The target is a heavy metal-binding domain-containing protein from Eubacterium ventriosum. Its site centres on an exposed β-strand and the glycine-rich loop that follows, flanked by helices and neighbouring strands.

Target sequence: MIKTTTDSVEGRPIKEYLGIVSGTDIYLVGGVFGGGLSNQENLYNNATKKAMSLLEAKAAKKGANAIVGISVNVTSPGNANNIIVVITGTAVRIKDLDDTEEDALPEL

Starting sequence of the 93-residue minibinder: GILELTFNEPLDINDQKPRLNTTIELGKDKDGKLVIVGVRLNIVDSDDDDVVFSVDTLMEIKKRMLKVVKEKAIKDLGMKPEDIPSDFVLDNQ

Modelled complex:
Amino acid sequence: MIKTTTDSVEGRPIKEYLGIVSGTDIYLVGGVFGGGLSNQENLYNNATKKAMSLLEAKAAKKGANAIVGISVNVTSPGNANNIIVVITGTAVRIKDLDDTEEDALPEL
Amino acid sequence: GILELTFNEPLDINDQKPRLNTTIELGKDKDGKLVIVGVRLNIVDSDDDDVVFSVDTLMEIKKRMLKVVKEKAIKDLGMKPEDIPSDFVLDNQ
């Protein structure tokens, strides 16, 4: 599945618009184990990956082969112990690359 | 691996009925006592697949689901109420 923030995939026109899809991840760190700056970066990355995975699953359920116009929104109310990631996009079918392949004819 | 408890429940909010997948992530402290390391909430389905909730609505969803998390931790994990964080806060101090 192709995923892009742009409104199209160059060279592969959109054949069908399948609707808006979203992925949302809310992660809350326990007070005992939530320390460290490197831990905060891991939390953001993990939440974004989870939200993106949910987005992709919803698009696949609609029969999409691409998601265009992806927007990633990250909010951290309460000083990084609460991470909210909302990812939105438009599920589409873009032109397939599967043209009829023909073997090159030998010259001799 | 990671010790987890996962459950899936609907929630009525703002005339919507999102289905939430909730994961309680567990660890043990230095004494071997069970502790909650984190909580993950995902909106996995709703009657209207096009619904995108505002941050304010997501914070309310979080608040309501934290109550369910506390109940599950007591009932299903046998945790004492005093051992469950009342608020999930990063301790950087």
């Amino acid at each position: 599945m192709i995923k892009t923030t742009t409104d199209s995939v160059e060279g592969r026109p959109i054949k069908e618009y399948l609707g808006i899809v979203s992925g949302t991840d809310i992660y809350l760190v326990g007070g005992v184990f939530g320390g460290g700056l490197s831990n905060q970066e891991n939390l953001y990355n993990n939440a974004t990956k989870k939200a993106m995975s949910l987005l992709e699953a919803k698009a696949a359920k609609k029969g999409a082969n691409a998601i265009v116009g992806i927007s990633v929104n990250v909010t951290s109310p309460g000083n990084a112990n609460n991470i909210i990631v909302v990812i939105t996009g438009t599920a589409v079918r873009i032109k397939d690359l599967d043209d009829t392949e023909e073997d090159a004819l030998p010259e001799l | 691996g990671i010790l987890e408890l996962t459950f899936n429940e609907p929630l009525d909010i703002n005339d919507q009925k999102p289905r939430l997948n909730t994961t309680i992530e567990l660890g043990k402290d230095k004494d071997g006592k069970l502790v909650i390391v984190g909580v993950r909430l995902n909106i996995v389905d709703s009657d209207d697949d096009d619904v995108v909730f505002s941050v304010d609505t997501l914070m309310e969803i979080k608040k309501r689901m934290l109550k369910v998390v506390k109940e599950k931790a007591i009932k299903d994990l046998g945790m004492k109420p005093e051992d469950i964080p009342s608020d999930f806060v990063l301790d950087n101090q």

All structures and binding changes described here are computed, and none was measured experimentally. Initially, the binder's third strand pairs with the target's, joining V37, V39 and L41 to the backbone of target G30, L28 and I26, while its first helix rests alongside.

Target residues are always labelled as such, and all others belong to the binder. Each design derives from the parent sequence, the best so far, and its substitutions are discarded unless stated otherwise.

## Design 1: K62Q/D87E

In the helix, K62 touches target L28 and hydrogen-bonds to target N82, while loop residue D87 has no stable contact. The predicted consequence of K62Q/D87E is improved binding, and this becomes the parent sequence. Q62 keeps the hydrogen bond and shifts onto target I26, while E87 meets target G30 and bonds to the target G31 backbone. A neutral amide may suit the hydrophobic patch better, although either substitution could be responsible.

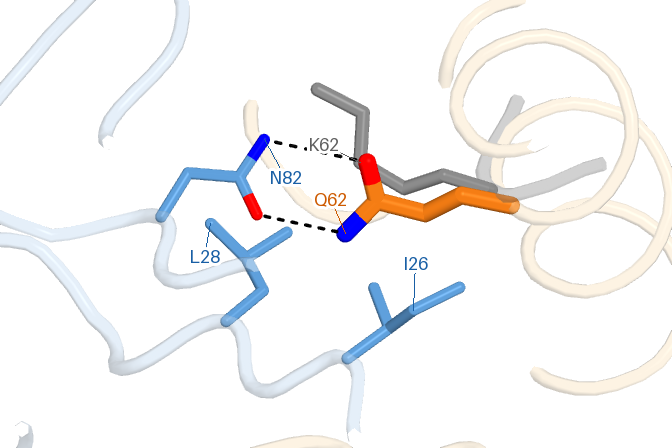
K62Q beside target I26, L28 and N82, with the old side chain gray, the new one orange and target residues blue. Each close-up shows one of several predicted models, with close polar atoms joined by dashes; the discussion ignores those that don't recur across predictions.

## Design 2: V35I/G38L

On the pairing strand, V35 grazes target F33, and G38 skims target Y27 to G30. Versus the parent sequence, V35I/G38L is predicted to bind far worse. L38 presses against target Y27, V29 and L43, I35 makes no lasting contact, and E25 loses its hydrogen bond to target Y27. The added leucine plausibly crowds this tyrosine.

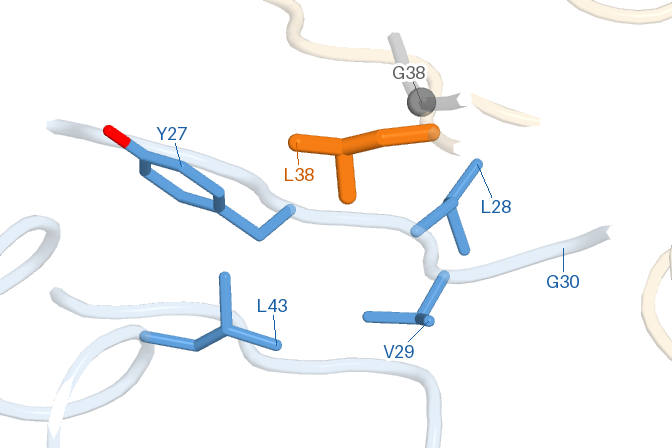
G38L with target Y27, V29 and L43.

## Design 3: I43S/V51A/F88W

Strand residue I43 rests on target T24; in the loops, V51 brushes target S22 and F88 covers target L28 and G30. I43S/V51A/F88W pushes predicted binding sharply downward. S43 bonds to the target T24 backbone, A51 disengages, and W88 lies over target V29 and G30. The new hydrogen bonds may not repay the lost nonpolar packing.

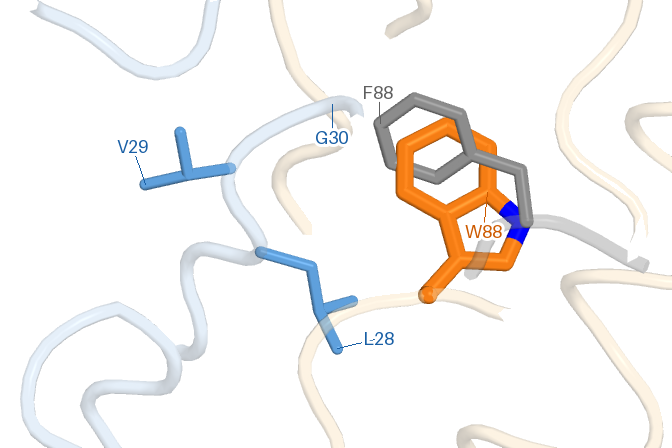
F88W near target L28, V29 and G30, with the old binder superimposed on the new pose.

## Design 4: L41V/D49E/F88D

L41 lies against target I26, loop residue D49 grazes target K62, and F88 covers target L28 and G30. Under L41V/D49E/F88D, modelled binding roughly holds. V41 preserves leucine's contacts and E49 forms a salt bridge with target K62, but E87 and D88 leave the interface. Either these loop contacts are dispensable or the bridge compensates.

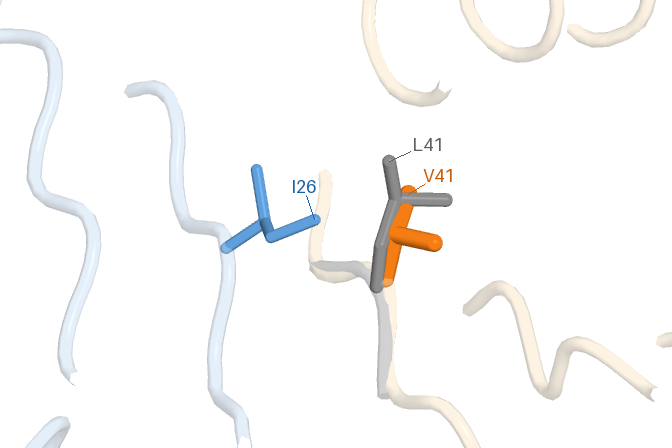
L41V beside target I26.

## Design 5: L41Y/D45E/Q62K

L41 and Q62 both contact target I26, and strand residue D45 forms a salt bridge with target K61. Relative to the parent sequence, L41Y/D45E/Q62K is expected to bind worse. Y41 stays paired, but E45 loses the bridge and the restored lysine leaves target I26. Either loss could contribute, as could tyrosine's bulk.

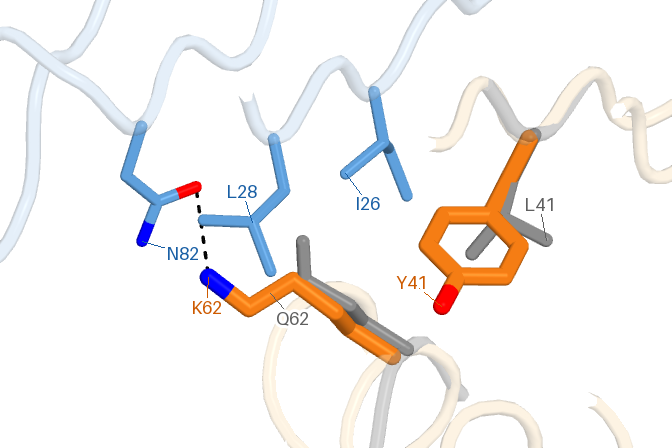
L41Y and Q62K with target I26, L28 and N82.

## Design 6: I36Q/L41K

Strand residue I36 lightly touches target F33, while L41 sits against target I26. I36Q/L41K drives computed binding steeply down, and the binder cannot be placed reliably. A charge beside the hydrophobic target I26 is a plausible cause.

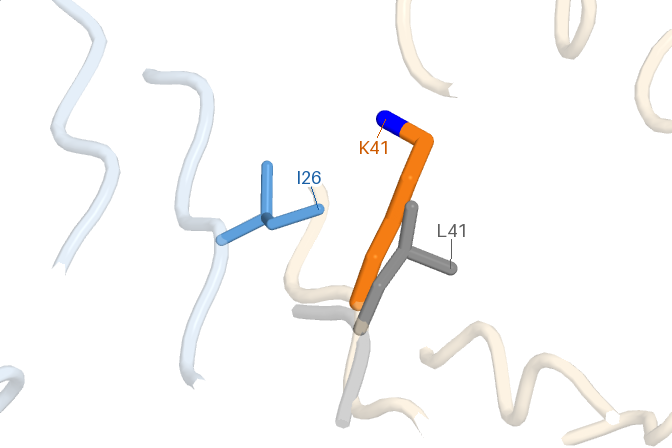
L41K beside target I26.

## Design 7: E25D/I36F/R40Q

E25, on the second strand, bonds to target Y27, and I36 grazes target F33. R40, on the pairing strand, lies along target Y27 and K50 and forms a salt bridge with target D25. With E25D/I36F/R40Q, predicted binding worsens greatly. Binder D25 keeps its hydrogen bond but loses packing, F36 only skims the target loop, and Q40 trades the bridge for a hydrogen bond. Losing the charge pair probably matters.

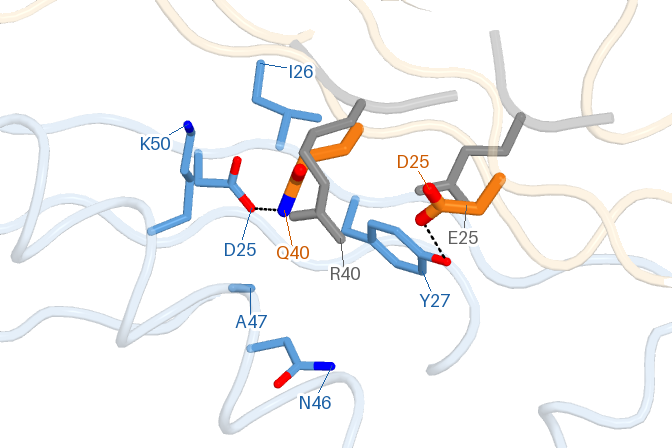
R40Q and E25D with target D25, Y27 and K50.

## Design 8: L41I/D49P

L41 contacts target I26, and D49 just reaches target K62. Compared with the parent sequence, L41I/D49P is predicted to bind about equally well. I41 reproduces leucine's contacts and P49 remains peripheral, suggesting that similar aliphatic residues are interchangeable at position 41.

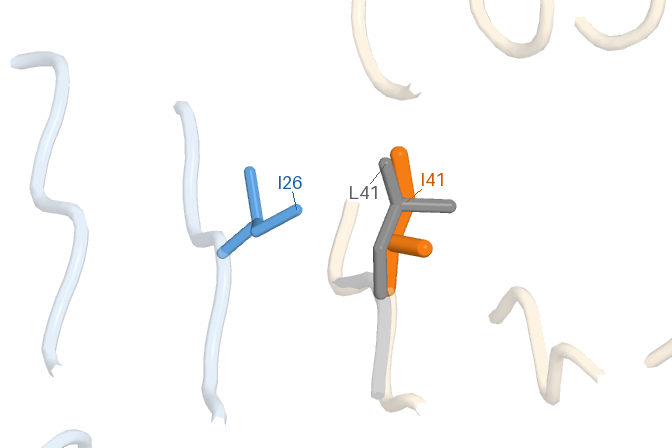
L41I beside target I26.

## Design 9: D47W/V52E

Within one loop, D47 has no persistent partner, whereas V52 rests on target T88. D47W/V52E sends modelled binding far lower. Neither new residue engages the target, and helix residue L58 separates from target T24. Glutamate may fit poorly where a small nonpolar group sat.

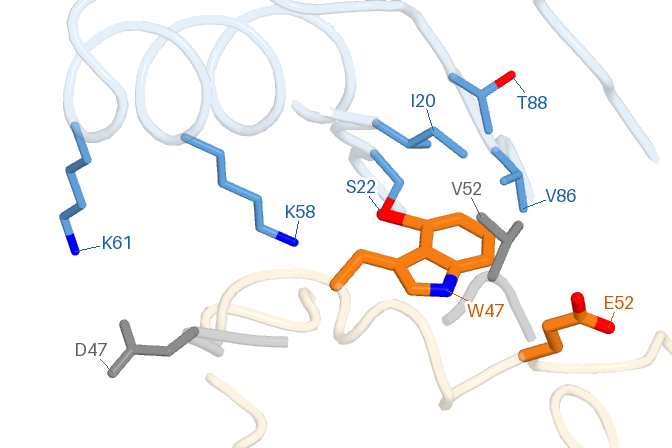
V52E and D47W with target S22, K58, K61 and T88.

## Design 10: R40K/D45E

R40 and D45 form salt bridges with target D25 and K61, respectively. The computed effect of R40K/D45E is much weaker binding, with no dependable arrangement of the complex. Both charges are conserved, so side-chain geometry appears important.

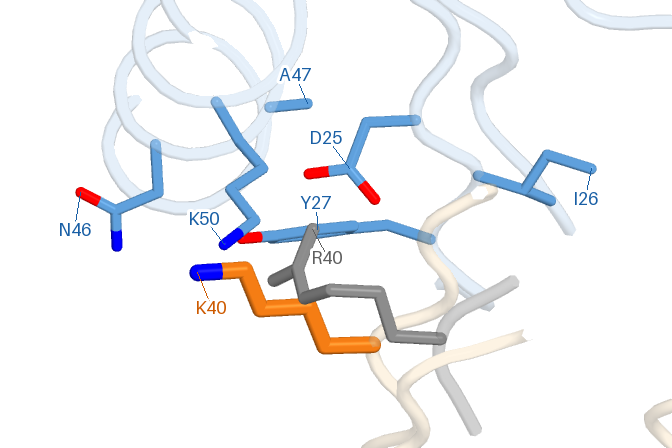
R40K with target D25, Y27 and K50.

## Design 11: I36V/L41Q/L66V

I36 brushes target F33, L41 meets target I26, and helix residue L66 covers target L28. Against the parent sequence, I36V/L41Q/L66V is expected to bind far worse. No credible complex emerges, but a polar residue at 41 and a shorter one at 66 could both erode the hydrophobic contact.

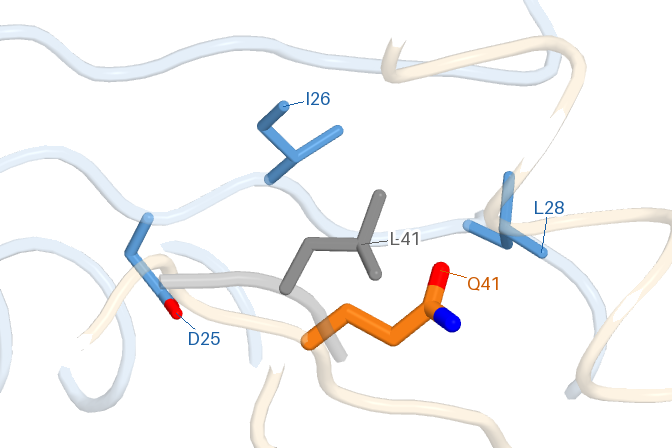
L41Q with target D25, I26 and L28.

## Design 12: R40K/L58V

R40 pairs with target D25, while L58 nestles among target T24, I26 and I84. R40K/L58V lowers predicted binding sharply and leaves the binder's placement uncertain. The recurrence of R40K suggests that lysine cannot replace arginine's flat guanidinium group, although it is never tested alone.

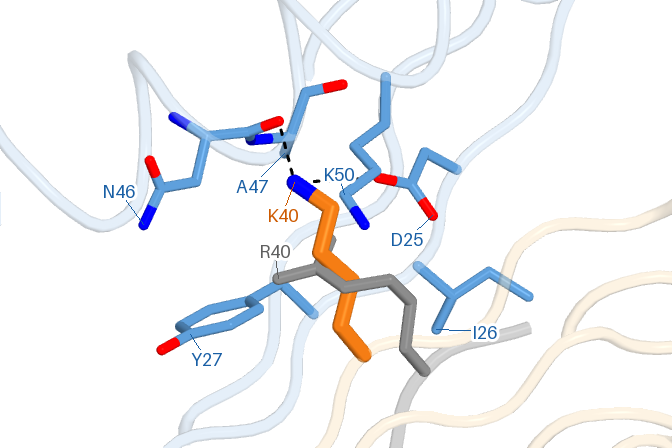
R40K near target D25, Y27 and K50.

## Design 13: V39A/F88I

V39 pairs with the backbone of target L28, a residue F88 also touches. Following V39A/F88I, modelled binding deteriorates greatly. A39 stays paired, while I88 retains only target G30. Since design 4 tolerates losing F88, the smaller side chain at 39 is suspect, but the contacts do not explain so large a decline.

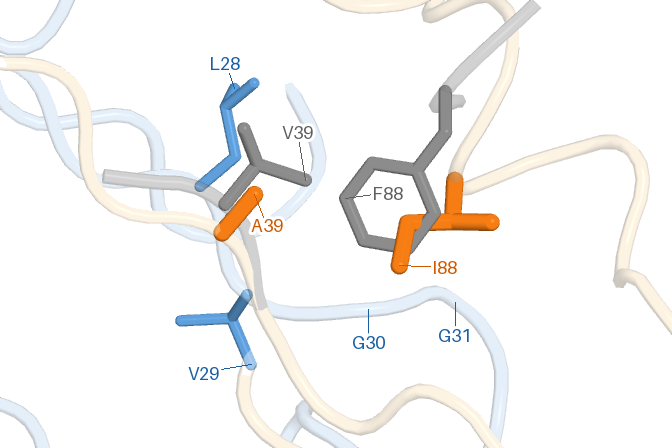
V39A and F88I with target L28 to G31.

## Design 14: I36E/L41I/K63R

I36 grazes target F33, L41 contacts target I26, and helix residue K63 has no regular partner. Versus the parent sequence, I36E/L41I/K63R is predicted to bind better, and all three substitutions are carried forward. E36 lies against target V29 and hydrogen-bonds to target S38, including its backbone. V35 extends the strand pairing to target V32, which L34 and D83 also touch. Because contacts at 41 and 63 are unchanged, the likeliest explanation is that the carboxylate anchors the target loop.

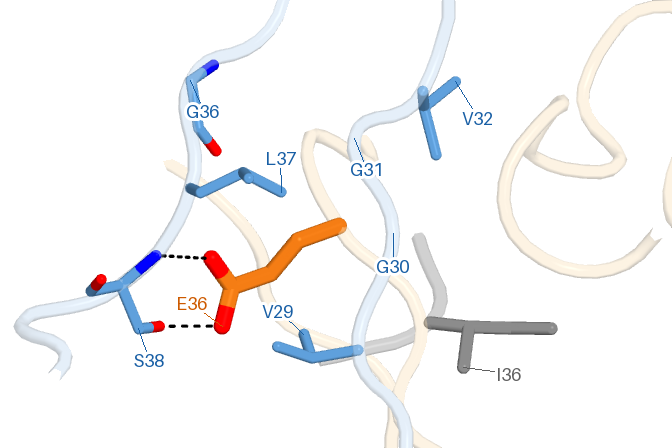
I36E with target V29, V32 and S38, with the old binder superimposed on the new pose.

## Design 15: I2L/V35L

I2, on the first strand, lacks stable target contacts, and V35 pairs with target V32. I2L/V35L leaves computed binding essentially unmoved. L35 keeps the pairing and reaches target G34 and G35, while L34 and D83 release target V32, so gains and losses may cancel.

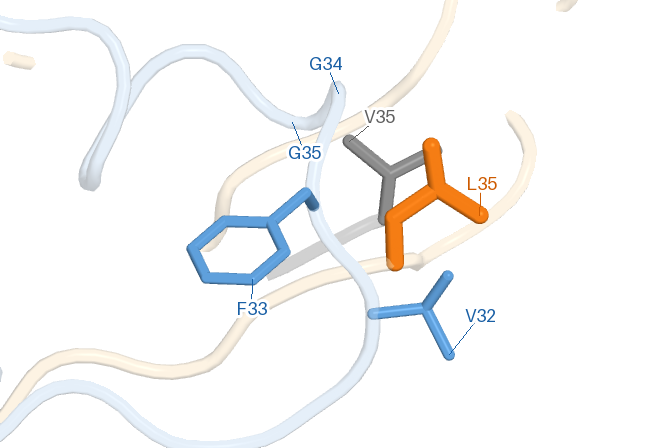
V35L with target V32 to G35.

## Design 16: L34Y/I41N/E87I

Loop residue L34 touches target V32, I41 target I26, and E87 target G30. The predicted result of L34Y/I41N/E87I is a large loss of binding. I87 spreads across target L28 to G30, but Y34 disengages, and the bonds from V35 to target V32 and from E36 to the target S38 side chain disappear. N41 stays paired, though its polarity probably suits target I26 poorly.

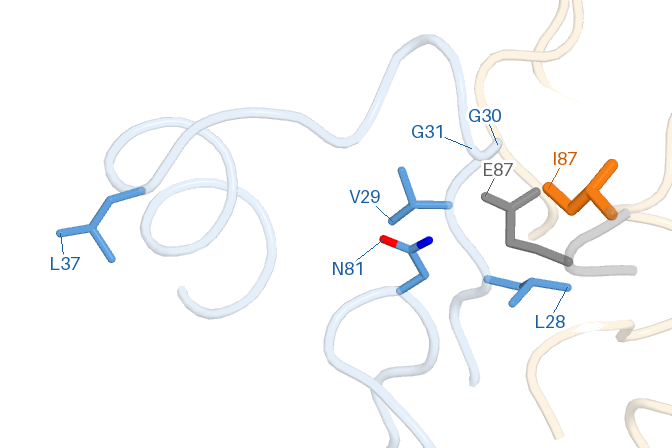
E87I with target L28, V29 and G30.

## Design 17: I2L/V44L

Neither I2 nor strand residue V44 consistently contacts the target. I2L/V44L is expected to bind about as well as the parent sequence. L44 only brushes target L54 and K58. E36 gains bonds to the backbone of target V32 and F33, perhaps offsetting the pairing that V35 loses.

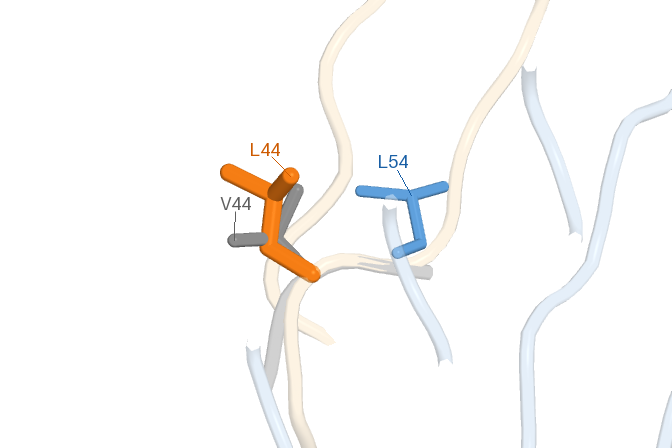
V44L beside target L54.

## Design 18: E25P/V37Y/F88Q

E25 bonds to target Y27, V37 pairs with target G30, and F88 rests on target L28. E25P/V37Y/F88Q pushes modelled binding far downward, with no trustworthy structure to inspect. Proline may distort the second strand, and tyrosine may crowd the third.

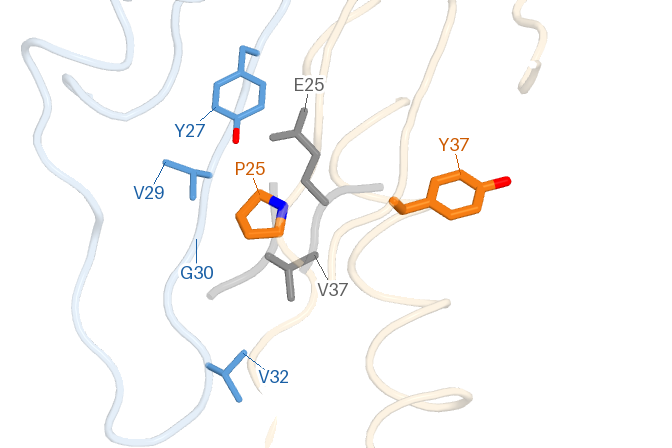
E25P and V37Y near target Y27, G30 and V32, superimposed on the parent's pose.

## Design 19: L34P/E36Q/V89L

L34 touches target V32, E36 engages target V29 and S38, and loop residue V89 has no lasting contact. With L34P/E36Q/V89L, predicted binding falls steeply, and the docking is unresolved. Proline could disturb entry into the strand, while glutamine may accept hydrogen bonds less strongly than glutamate.

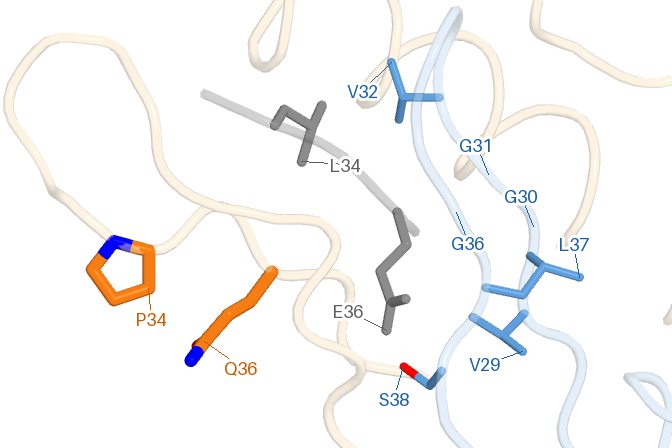
E36Q and L34P near target V29, V32 and S38, superimposed on the parent's pose.

## Preferences of the target

Design 14 is the best overall, carrying I36E/L41I/K62Q/K63R/D87E. It is predicted to bind far better than the starting sequence, through a confidently modelled interface.

Final sequence: GILELTFNEPLDINDQKPRLNTTIELGKDKDGKLVEVGVRINIVDSDDDDVVFSVDTLMEIQRRMLKVVKEKAIKDLGMKPEDIPSEFVLDNQ

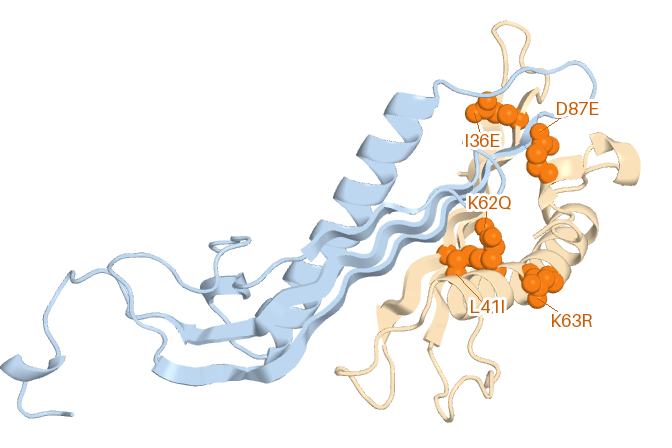
The final complex, with the target pale blue, the binder pale orange and side chains differing from the start as orange spheres.

The predictions favor a binder that extends the target's sheet through backbone bonds at positions 35, 37, 39 and 41. Along this strand, they prefer glutamate at 36 for target S38, arginine at 40 for target D25, and leucine, isoleucine or valine at 41 for target I26. Around it, they favor retaining nonpolar I43, V52, L58 and L66, with Q62 bonding to target N82 and E25 to target Y27. Positions 2, 44 and 49 appear tolerant.

Predicted losses accompany lysine or an amide at 41, replacement of R40, bulk at 37 or 38, alanine at 39, charge at 52, and proline at 25 or 34. These are best avoided, although every design combines substitutions, so each single-position preference remains an inference.